Interviewer: The target is a Prevent-host-death family protein from Eggerthella lenta, possibly just one domain of it: MSAPIIRSSTDIRRDYNSIEALAKETGKPIYLTKNGRASLVVMDAAAFDYDRYVGLLVDEAAVHRS

The starting binder is an antibody Fv, numbered sequentially along each chain: VH: QVQLQESGPGLVKPSETLSLTCTVSGGSISEGVNYWTWIRQSPGKGLEWIGHIDLYGNTKYNPSLKSRLTISIDTSKTQFSLKLSSVTAADTAIYYCVRDNDDGWLDIWGQGTMVTVSS VL: DIQMTQSPSSLSASVGDRVTITCQASQDIGNYLNWYQQKPGKAPKLLIYDATNLQTGVPSRFSGSGSGTDFTFTISSLQPEDIATYFCQHDDSLPLAFGGGTKVEIK

The predicted pose of the binder on its target:
Amino acid sequence: MSAPIIRSSTDIRRDYNSIEALAKETGKPIYLTKNGRASLVVMDAAAFDYDRYVGLLVDEAAVHRS
Amino acid sequence: QVQLQESGPGLVKPSETLSLTCTVSGGSISEGVNYWTWIRQSPGKGLEWIGHIDLYGNTKYNPSLKSRLTISIDTSKTQFSLKLSSVTAADTAIYYCVRDNDDGWLDIWGQGTMVTVSS
Amino acid sequence: DIQMTQSPSSLSASVGDRVTITCQASQDIGNYLNWYQQKPGKAPKLLIYDATNLQTGVPSRFSGSGSGTDFTFTISSLQPEDIATYFCQHDDSLPLAFGGGTKVEIK
Repeated sequence: MSAPIIRSSTDIRRDYNSIEALAKETGKPIYLTKNGRASLVVMDAAAFDYDRYVGLLVDEAAVHRS
Repeated sequence: QVQLQESGPGLVKPSETLSLTCTVSGGSISEGVNYWTWIRQSPGKGLEWIGHIDLYGNTKYNPSLKSRLTISIDTSKTQFSLKLSSVTAADTAIYYCVRDNDDGWLDIWGQGTMVTVSS
Repeated sequence: DIQMTQSPSSLSASVGDRVTITCQASQDIGNYLNWYQQKPGKAPKLLIYDATNLQTGVPSRFSGSGSGTDFTFTISSLQPEDIATYFCQHDDSLPLAFGGGTKVEIK
């Protein structure tokens, strides 16, 4: 199990390239904190679309006949 | 009211490692902060941002110092620290620990500690 | 890396005078510029953030203006307690950087 990736929301404006590189390299959500609390989540768009697609397949597969 | 206090040796020999600790008191090390920050001030370079660390151990360093620099945090002791290796006379400065608050500016400063690099 | 050029390096003015200090960034930094006051033997104190906003508890005679590359800090009526060195600092990208400072004295 991997720990969540957490960065400051300030980094979106002053260290954007690092946030973008991290999101693309990991394919994982990055939790942006403000006031010590997670405020937003950012993610590589392609990785986000893939996760949504896989989620639809899991939901369909969960429908079983007894 | 959050207060910051630097501590460490005031005199360091050339080629050795400068080591400083900042103690955070009067409030939480984990609230109201984006980054815990080190800044130094010298006649030659004025005010210079050294680097910073967040609560999760993520660091960013000034490229000019990156190869010699380690910043660490110990939330259980309410402290963060600076190590700068292989020091020279150019590292003589007043060193400040500083809060980069949750809105992104440097709002609380320690009183500063003078570090002299001399034989 | 962004360089901050601050002028003048020093000035002398009388109590009640309007004092103006300028700061120029080597590239467009939007409004991400802060101003600090440093009295002798003390740490810098934040006065103005994001070019124009007064920090809590800062007297209204202090103001800031500008955006992009050219910024101005103004003391509308200089008081004896305003003797200090003033610094600009950009917060647009890492590394953060400061201007060289302006020493303000009473003549």

Where does it sit?

Designer: On a polar, charged patch. The target's Ile6, Arg7 and Ser8 form a strand that leads into a helix carrying Thr10, Asp11, Arg13 and Arg14, followed by Asp15. A nearby loop presents Asn35. All three heavy CDRs take part, along with light CDR-L1 and CDR-L3. Every structure and outcome here is computed by a prediction model, not measured.

Interviewer: The first candidate is heavy Y35H, in CDR-H1. The tyrosine rests on the target's Ser8 and hydrogen-bonds to Asp11. What happens?

Designer: Computed binding goes up, making this the best design so far. Histidine keeps the Asp11 bond and adds one to the target's Arg14. The neighbourhood shifts too: heavy Val33 settles against Arg7 and Ser8, while heavy Asn34 lets go of Ser8 and Thr10. A smaller polar ring probably fits this spot more comfortably.

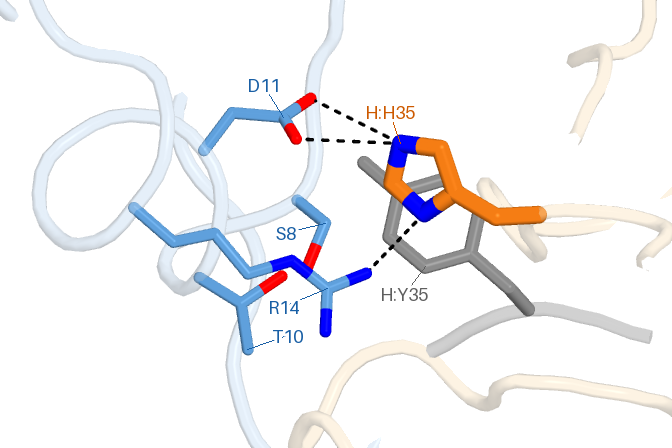
Heavy Y35H with target Ser8, Thr10, Asp11 and Arg14; in the close-ups, the old side chain is gray, the new one orange and the target's residues blue. The close-ups each come from a single predicted structure, whose polar contacts are dashed; a bond that most other predictions lack is treated as absent in the text.

Interviewer: What about heavy K60N, in CDR-H2? The lysine forms a salt bridge with the target's Asp15 and a hydrogen bond with Ser18.

Designer: Predicted binding is unchanged, so the lysine stays. Asparagine hydrogen-bonds to Asp15, and a neutral partner seems to serve about as well as a charged one.

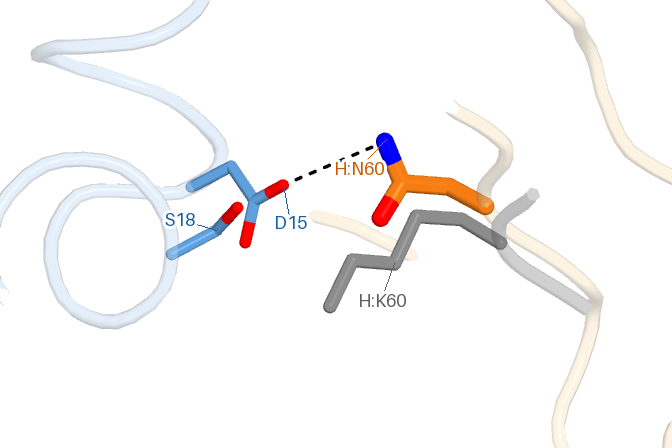
Heavy K60N with target Asp15 and Ser18.

Interviewer: Now heavy N58S with light L94R. The asparagine only grazes the target's Arg7. The leucine, in CDR-L3, lies against Arg14 and Asp15, with a backbone hydrogen bond to Arg14.

Designer: This candidate ranks worse and is dropped. The serine finds no lasting contact. The new arginine makes salt bridges with the target's Asp11 and Asp15, but brings its positive charge close to Arg14. That repulsion, and the loss of leucine's packing, may outweigh the gains, though the two mutations can't be separated.

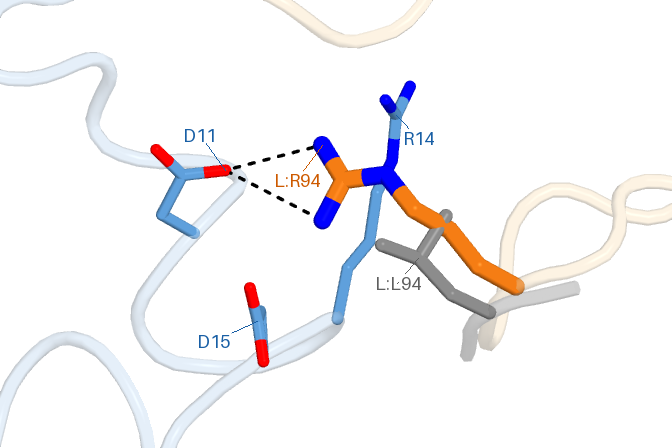
Light L94R with target Asp11, Arg14 and Asp15.

Interviewer: And heavy Y56T with heavy K60Y? Tyr56 brushes the target's Ile6 and Arg7, and Lys60 still holds Asp15 and Ser18.

Designer: It ranks about the same, and neither mutation is kept. Threonine has no stable contact, and the new tyrosine only skims Asp15. Again the lysine's salt bridge looks dispensable, although new contacts elsewhere, such as light Leu96 against the target's Arg14, may compensate.

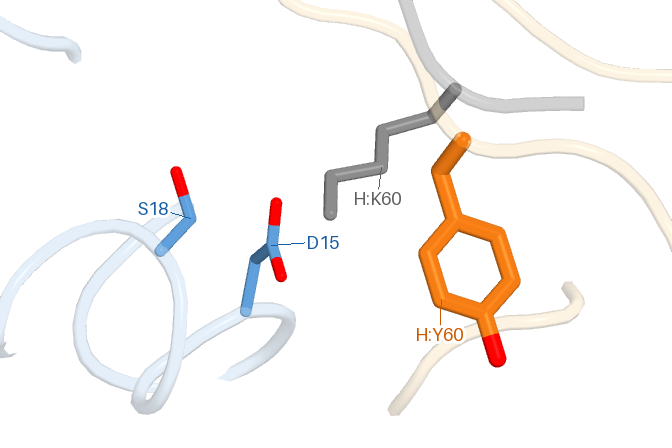
Heavy K60Y with target Asp15 and Ser18.

Interviewer: Take heavy D100R with light Y32F. The aspartate, in CDR-H3, forms a salt bridge with the target's Arg14, and the tyrosine, in CDR-L1, leans on Arg13.

Designer: That is a far poorer predicted binder, and it is discarded. The complex can't be placed reliably, so there are no new contacts to read. Putting a positive charge where an acid faced Arg14 is the likely trouble, but this pair alone can't establish that.

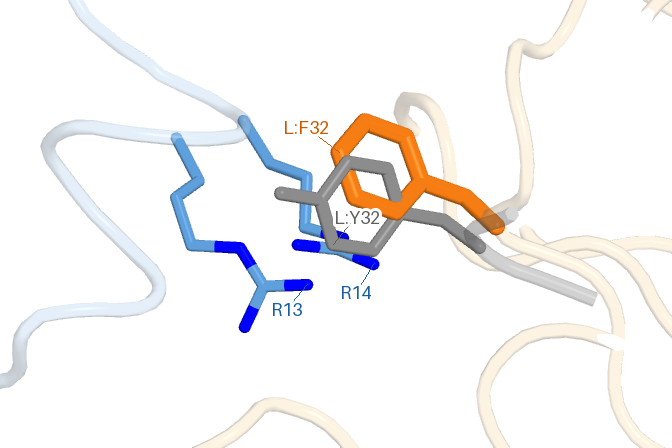
Light Y32F with target Arg13 and Arg14.

Interviewer: How does heavy H35D fare? The histidine hydrogen-bonds to the target's Asp11 and Arg14.

Designer: Computed binding goes down, so histidine remains. Aspartate gains a salt bridge with Arg14 but sits near the equally negative Asp11. With opposite charges side by side on the target, an acid probably attracts one only at the price of repelling the other.

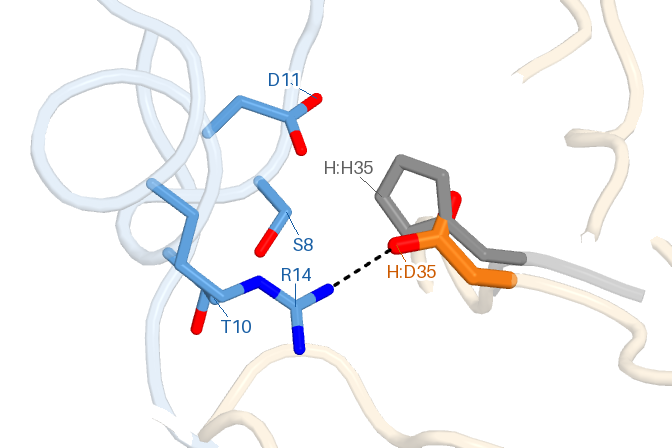
Heavy H35D with target Ser8, Thr10, Asp11 and Arg14.

Interviewer: Next, heavy D103Q with light D91E. Heavy Asp103 has only glancing contact with the target's Thr10, Arg13, Lys34 and Asn35. Light Asp91 forms salt bridges with Arg13 and Arg14, and a backbone hydrogen bond with Arg13.

Designer: The pair outperforms the best design so far in silico and takes its place. Glutamine nestles against the target's Asn35 and hydrogen-bonds to it. Glutamate keeps the aspartate's interactions and adds a backbone bond with Arg14. Heavy Asp102 also gains contacts with Ser8, Ser9 and Asn35, while heavy His35 loses its Arg14 bond. The longer acid may reach the arginines more easily, and an amide suits Asn35, but either mutation could be responsible.

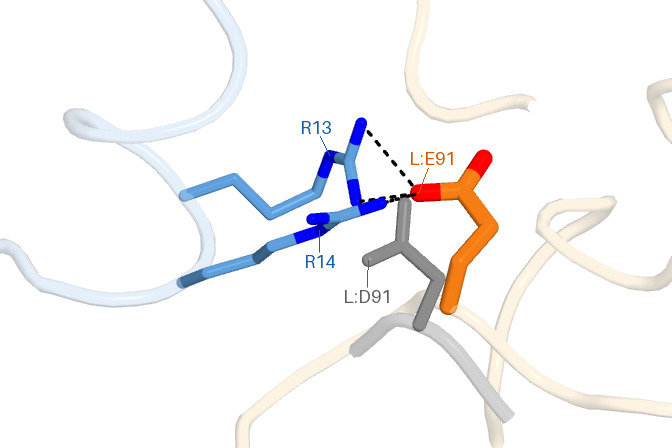
Light D91E with target Arg13 and Arg14.

Interviewer: What of heavy D100G with light Y32I? These are again the salt bridge to the target's Arg14 and the ring against Arg13.

Designer: Predicted binding is reduced, and both are set aside. Glycine makes no sustained contact, and isoleucine hardly reaches Arg13. Backbone bonds to Arg14 from heavy Gly104 and light Glu91 disappear too. The hold on both arginines seems to loosen, with each mutation's share unknown.

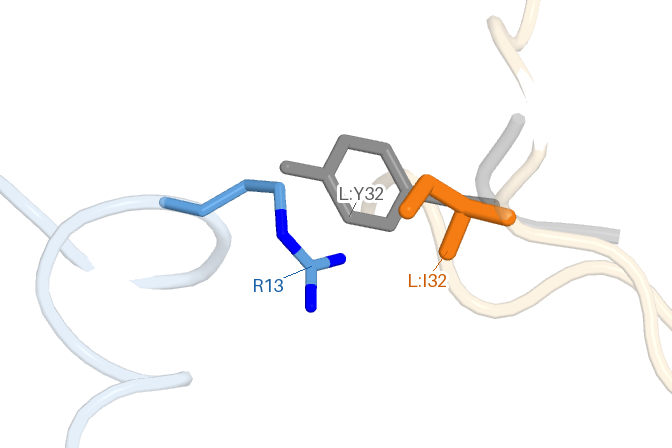
Light Y32I with target Arg13.

Interviewer: Then heavy Y56D with heavy Q103S. Tyr56 now hydrogen-bonds to the backbone of the target's Ile6 and rests on Arg7, while Gln103 engages Asn35.

Designer: This is a better predicted binder and becomes the best design so far. The aspartate scarcely meets Ile6, but serine hydrogen-bonds to both the side chain and the backbone of Asn35. Heavy Val33 also gains packing with the target's Thr33. A short polar side chain may let CDR-H3 sit closer to that loop, although the mutation at heavy 56 could contribute too.

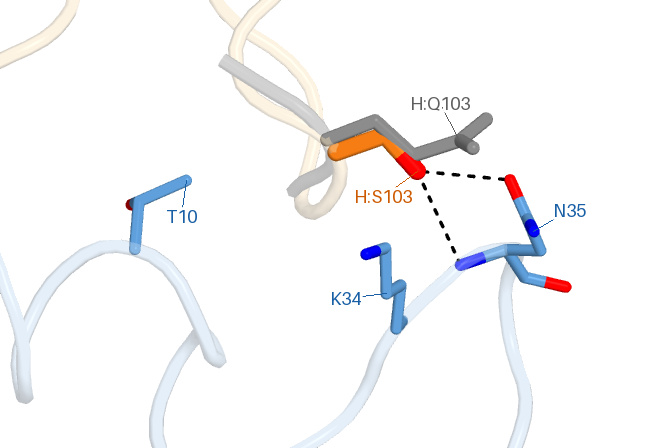
Heavy Q103S with target Thr10, Lys34 and Asn35.

Interviewer: Consider heavy D56P with heavy G104E. Asp56 has that faint contact with the target's Ile6, and Gly104 bonds to Arg14 through its backbone.

Designer: Computed binding drops sharply, and the candidate is rejected. Neither new residue keeps hold of the target. Light Glu91 loses its salt bridge to Arg13, and heavy Asp102 and Ser103 lose bonds to Ser9 and the Asn35 backbone. Glycine may allow a loop shape that glutamate can't adopt, or proline may distort CDR-H2.

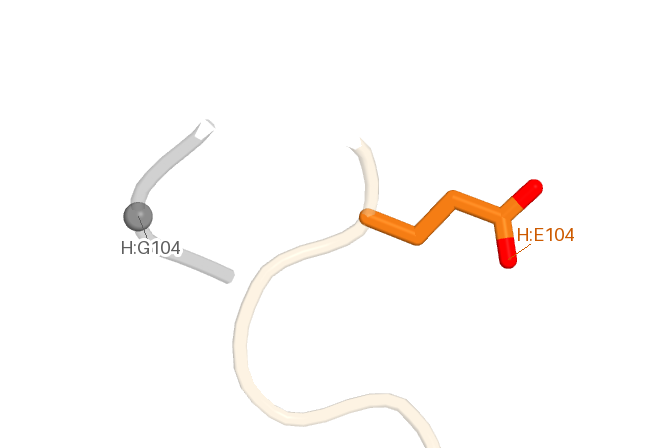
Heavy G104E, with the old binder laid onto the new pose and no target residue close enough to be drawn.

Interviewer: Heavy H35Y restores the original residue. At this point the histidine hydrogen-bonds to the target's Asp11. What is the effect?

Designer: It ranks far worse, so histidine is retained. Tyrosine still bonds to Asp11 and rests on Ser8, but heavy Val33 loses Thr33, and light Asp92 loses its backbone bond to Arg13. The bulkier ring may push neighbouring contacts out of position, which would agree with the first candidate.

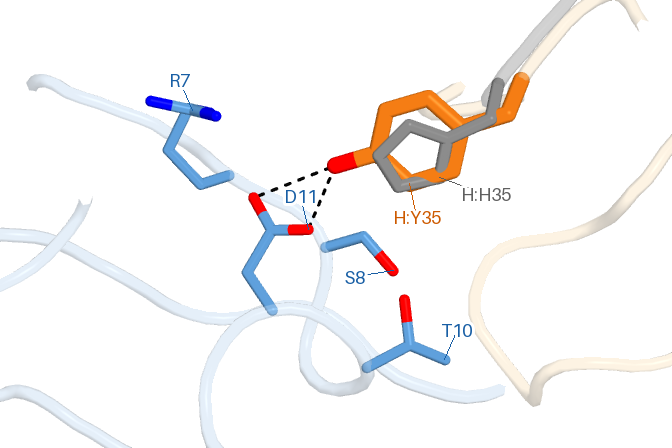
Heavy H35Y with target Arg7, Ser8, Thr10 and Asp11.

Interviewer: And heavy D100L by itself, replacing the acid paired with the target's Arg14?

Designer: It underperforms badly in silico and isn't kept. Leucine is roughly aspartate's size but has no charge, and it only brushes Arg14. With nothing else mutated, this is the clearest sign that the salt bridge matters.

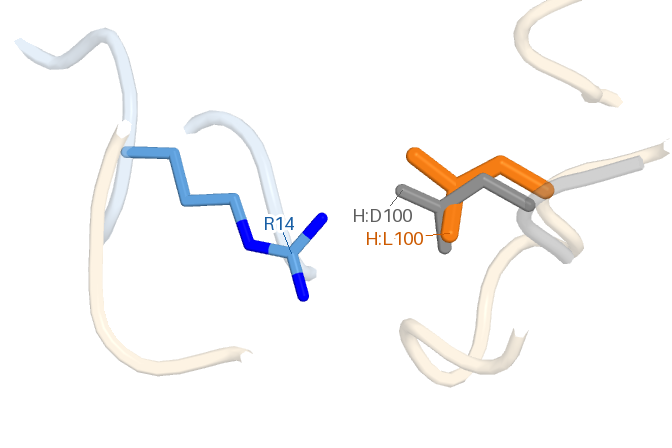
Heavy D100L with target Arg14.

Interviewer: What about heavy S103K with light Y32M? The serine bonds to the side chain and backbone of the target's Asn35, and the tyrosine lies against Arg13.

Designer: Predicted binding is greatly reduced, so neither carries forward. Methionine still packs against Arg13. Lysine contacts Asn35 but no longer bonds to its backbone, and heavy Asp102 slips off Ser8 and Ser9. A long, positive side chain near the target's Lys34 may unsettle CDR-H3, though the loss of the aromatic ring could also count.

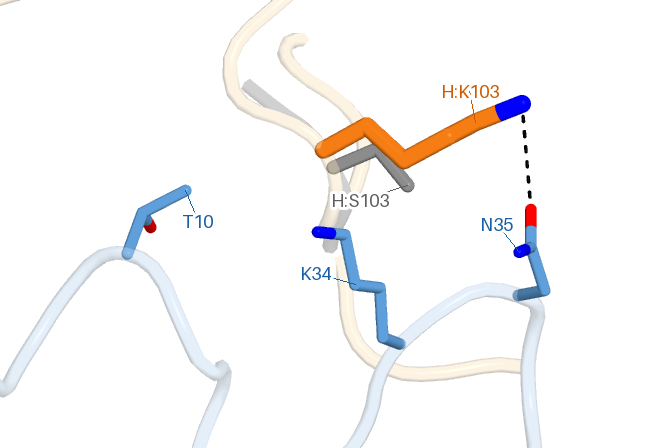
Heavy S103K with target Thr10, Lys34 and Asn35.

Interviewer: And light Y32F alone, at that same contact with the target's Arg13?

Designer: Computed binding holds level, and tyrosine stays. Phenylalanine packs against Arg13 as well, so the hydroxyl appears unnecessary. That points to heavy D100R as the cause of the earlier collapse, although the surrounding design has since changed.

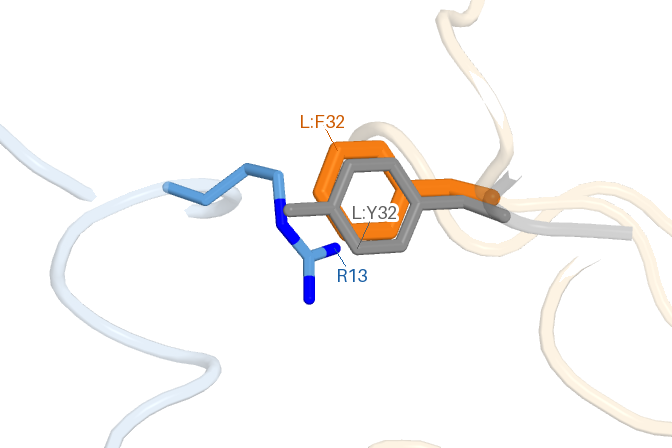
Light Y32F with target Arg13.

Interviewer: How about heavy D100S with heavy G104Q? Both old residues hold the target's Arg14, by salt bridge and backbone bond respectively.

Designer: The candidate is a much poorer predicted binder and is left behind. No trustworthy arrangement of the complex emerges. Losing the acid may be enough, judging by the leucine result, so the glutamine's own effect is unknown.

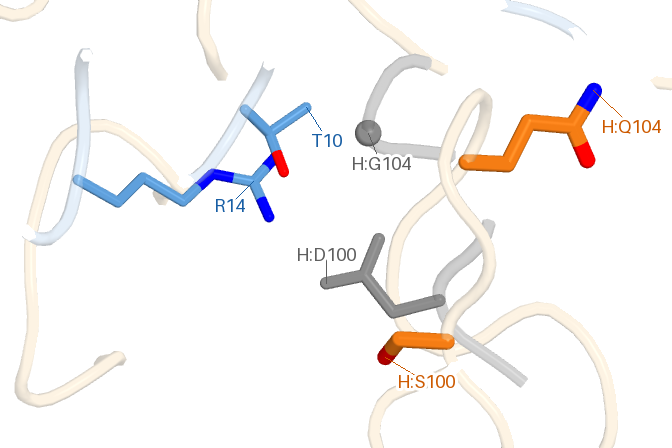
Heavy G104Q and D100S with target Thr10 and Arg14.

Interviewer: Now heavy D102S. The aspartate packs against the target's Ser8, Thr33 and Lys34. It hydrogen-bonds to Thr33 and the backbones of Asn35 and Gly36, and its own backbone bonds to Ser9.

Designer: It ranks worse, so aspartate stays. Serine remains in touch with Ser8, Ser9, Thr33 and Asn35, but loses the hydrogen bonds to Thr33 and Gly36 and the packing against Lys34. A carboxylate can accept bonds from several directions, which a short hydroxyl probably can't match here.

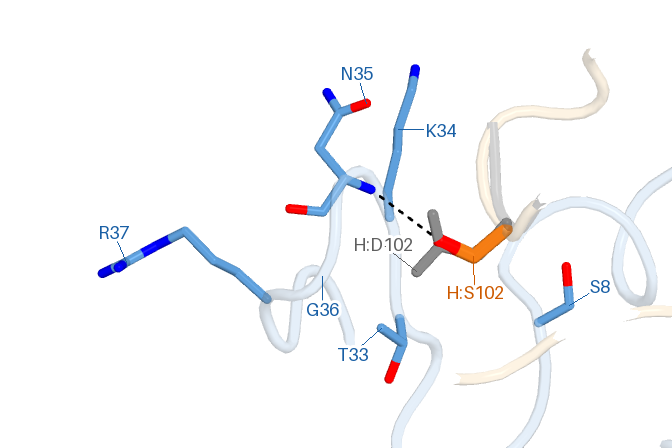
Heavy D102S with target Ser8, Thr33, Lys34, Asn35, Gly36 and Arg37.

Interviewer: Which design comes out best overall?

Designer: The one with heavy Y35H, Y56D and D103S, plus light D91E. It is a far better predicted binder than the start, though its modelled interface is only moderately confident. Its sequence is: VH: QVQLQESGPGLVKPSETLSLTCTVSGGSISEGVNHWTWIRQSPGKGLEWIGHIDLDGNTKYNPSLKSRLTISIDTSKTQFSLKLSSVTAADTAIYYCVRDNDSGWLDIWGQGTMVTVSS VL: DIQMTQSPSSLSASVGDRVTITCQASQDIGNYLNWYQQKPGKAPKLLIYDATNLQTGVPSRFSGSGSGTDFTFTISSLQPEDIATYFCQHEDSLPLAFGGGTKVEIK

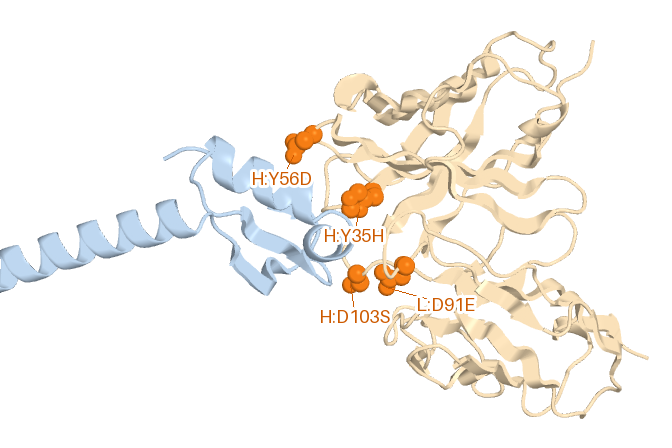
The final complex, with the target pale blue, the binder pale orange and the side chains that differ from the start as orange spheres.

Interviewer: So what does this target want from a binder?

Designer: The predictions favor acids facing its Arg13 and Arg14: aspartate at heavy 100 above all, with glutamate at light 91. An aromatic ring at light 32, tyrosine or phenylalanine, suits Arg13. For the target's Thr33 to Gly36 stretch, they favor aspartate at heavy 102 and, less certainly, a small polar residue at heavy 103. Beside Asp11, histidine at heavy 35 does better than bulky tyrosine or negative aspartate. Heavy 56 and 60 look more tolerant.

The main thing to avoid is removing the charge at heavy 100. Positive residues at light 94 or heavy 103, proline at heavy 56 and replacements for heavy Gly104 also look risky, though each appears only alongside another mutation. On a surface with such mixed charges, a new salt bridge is best judged together with the like charges next to it.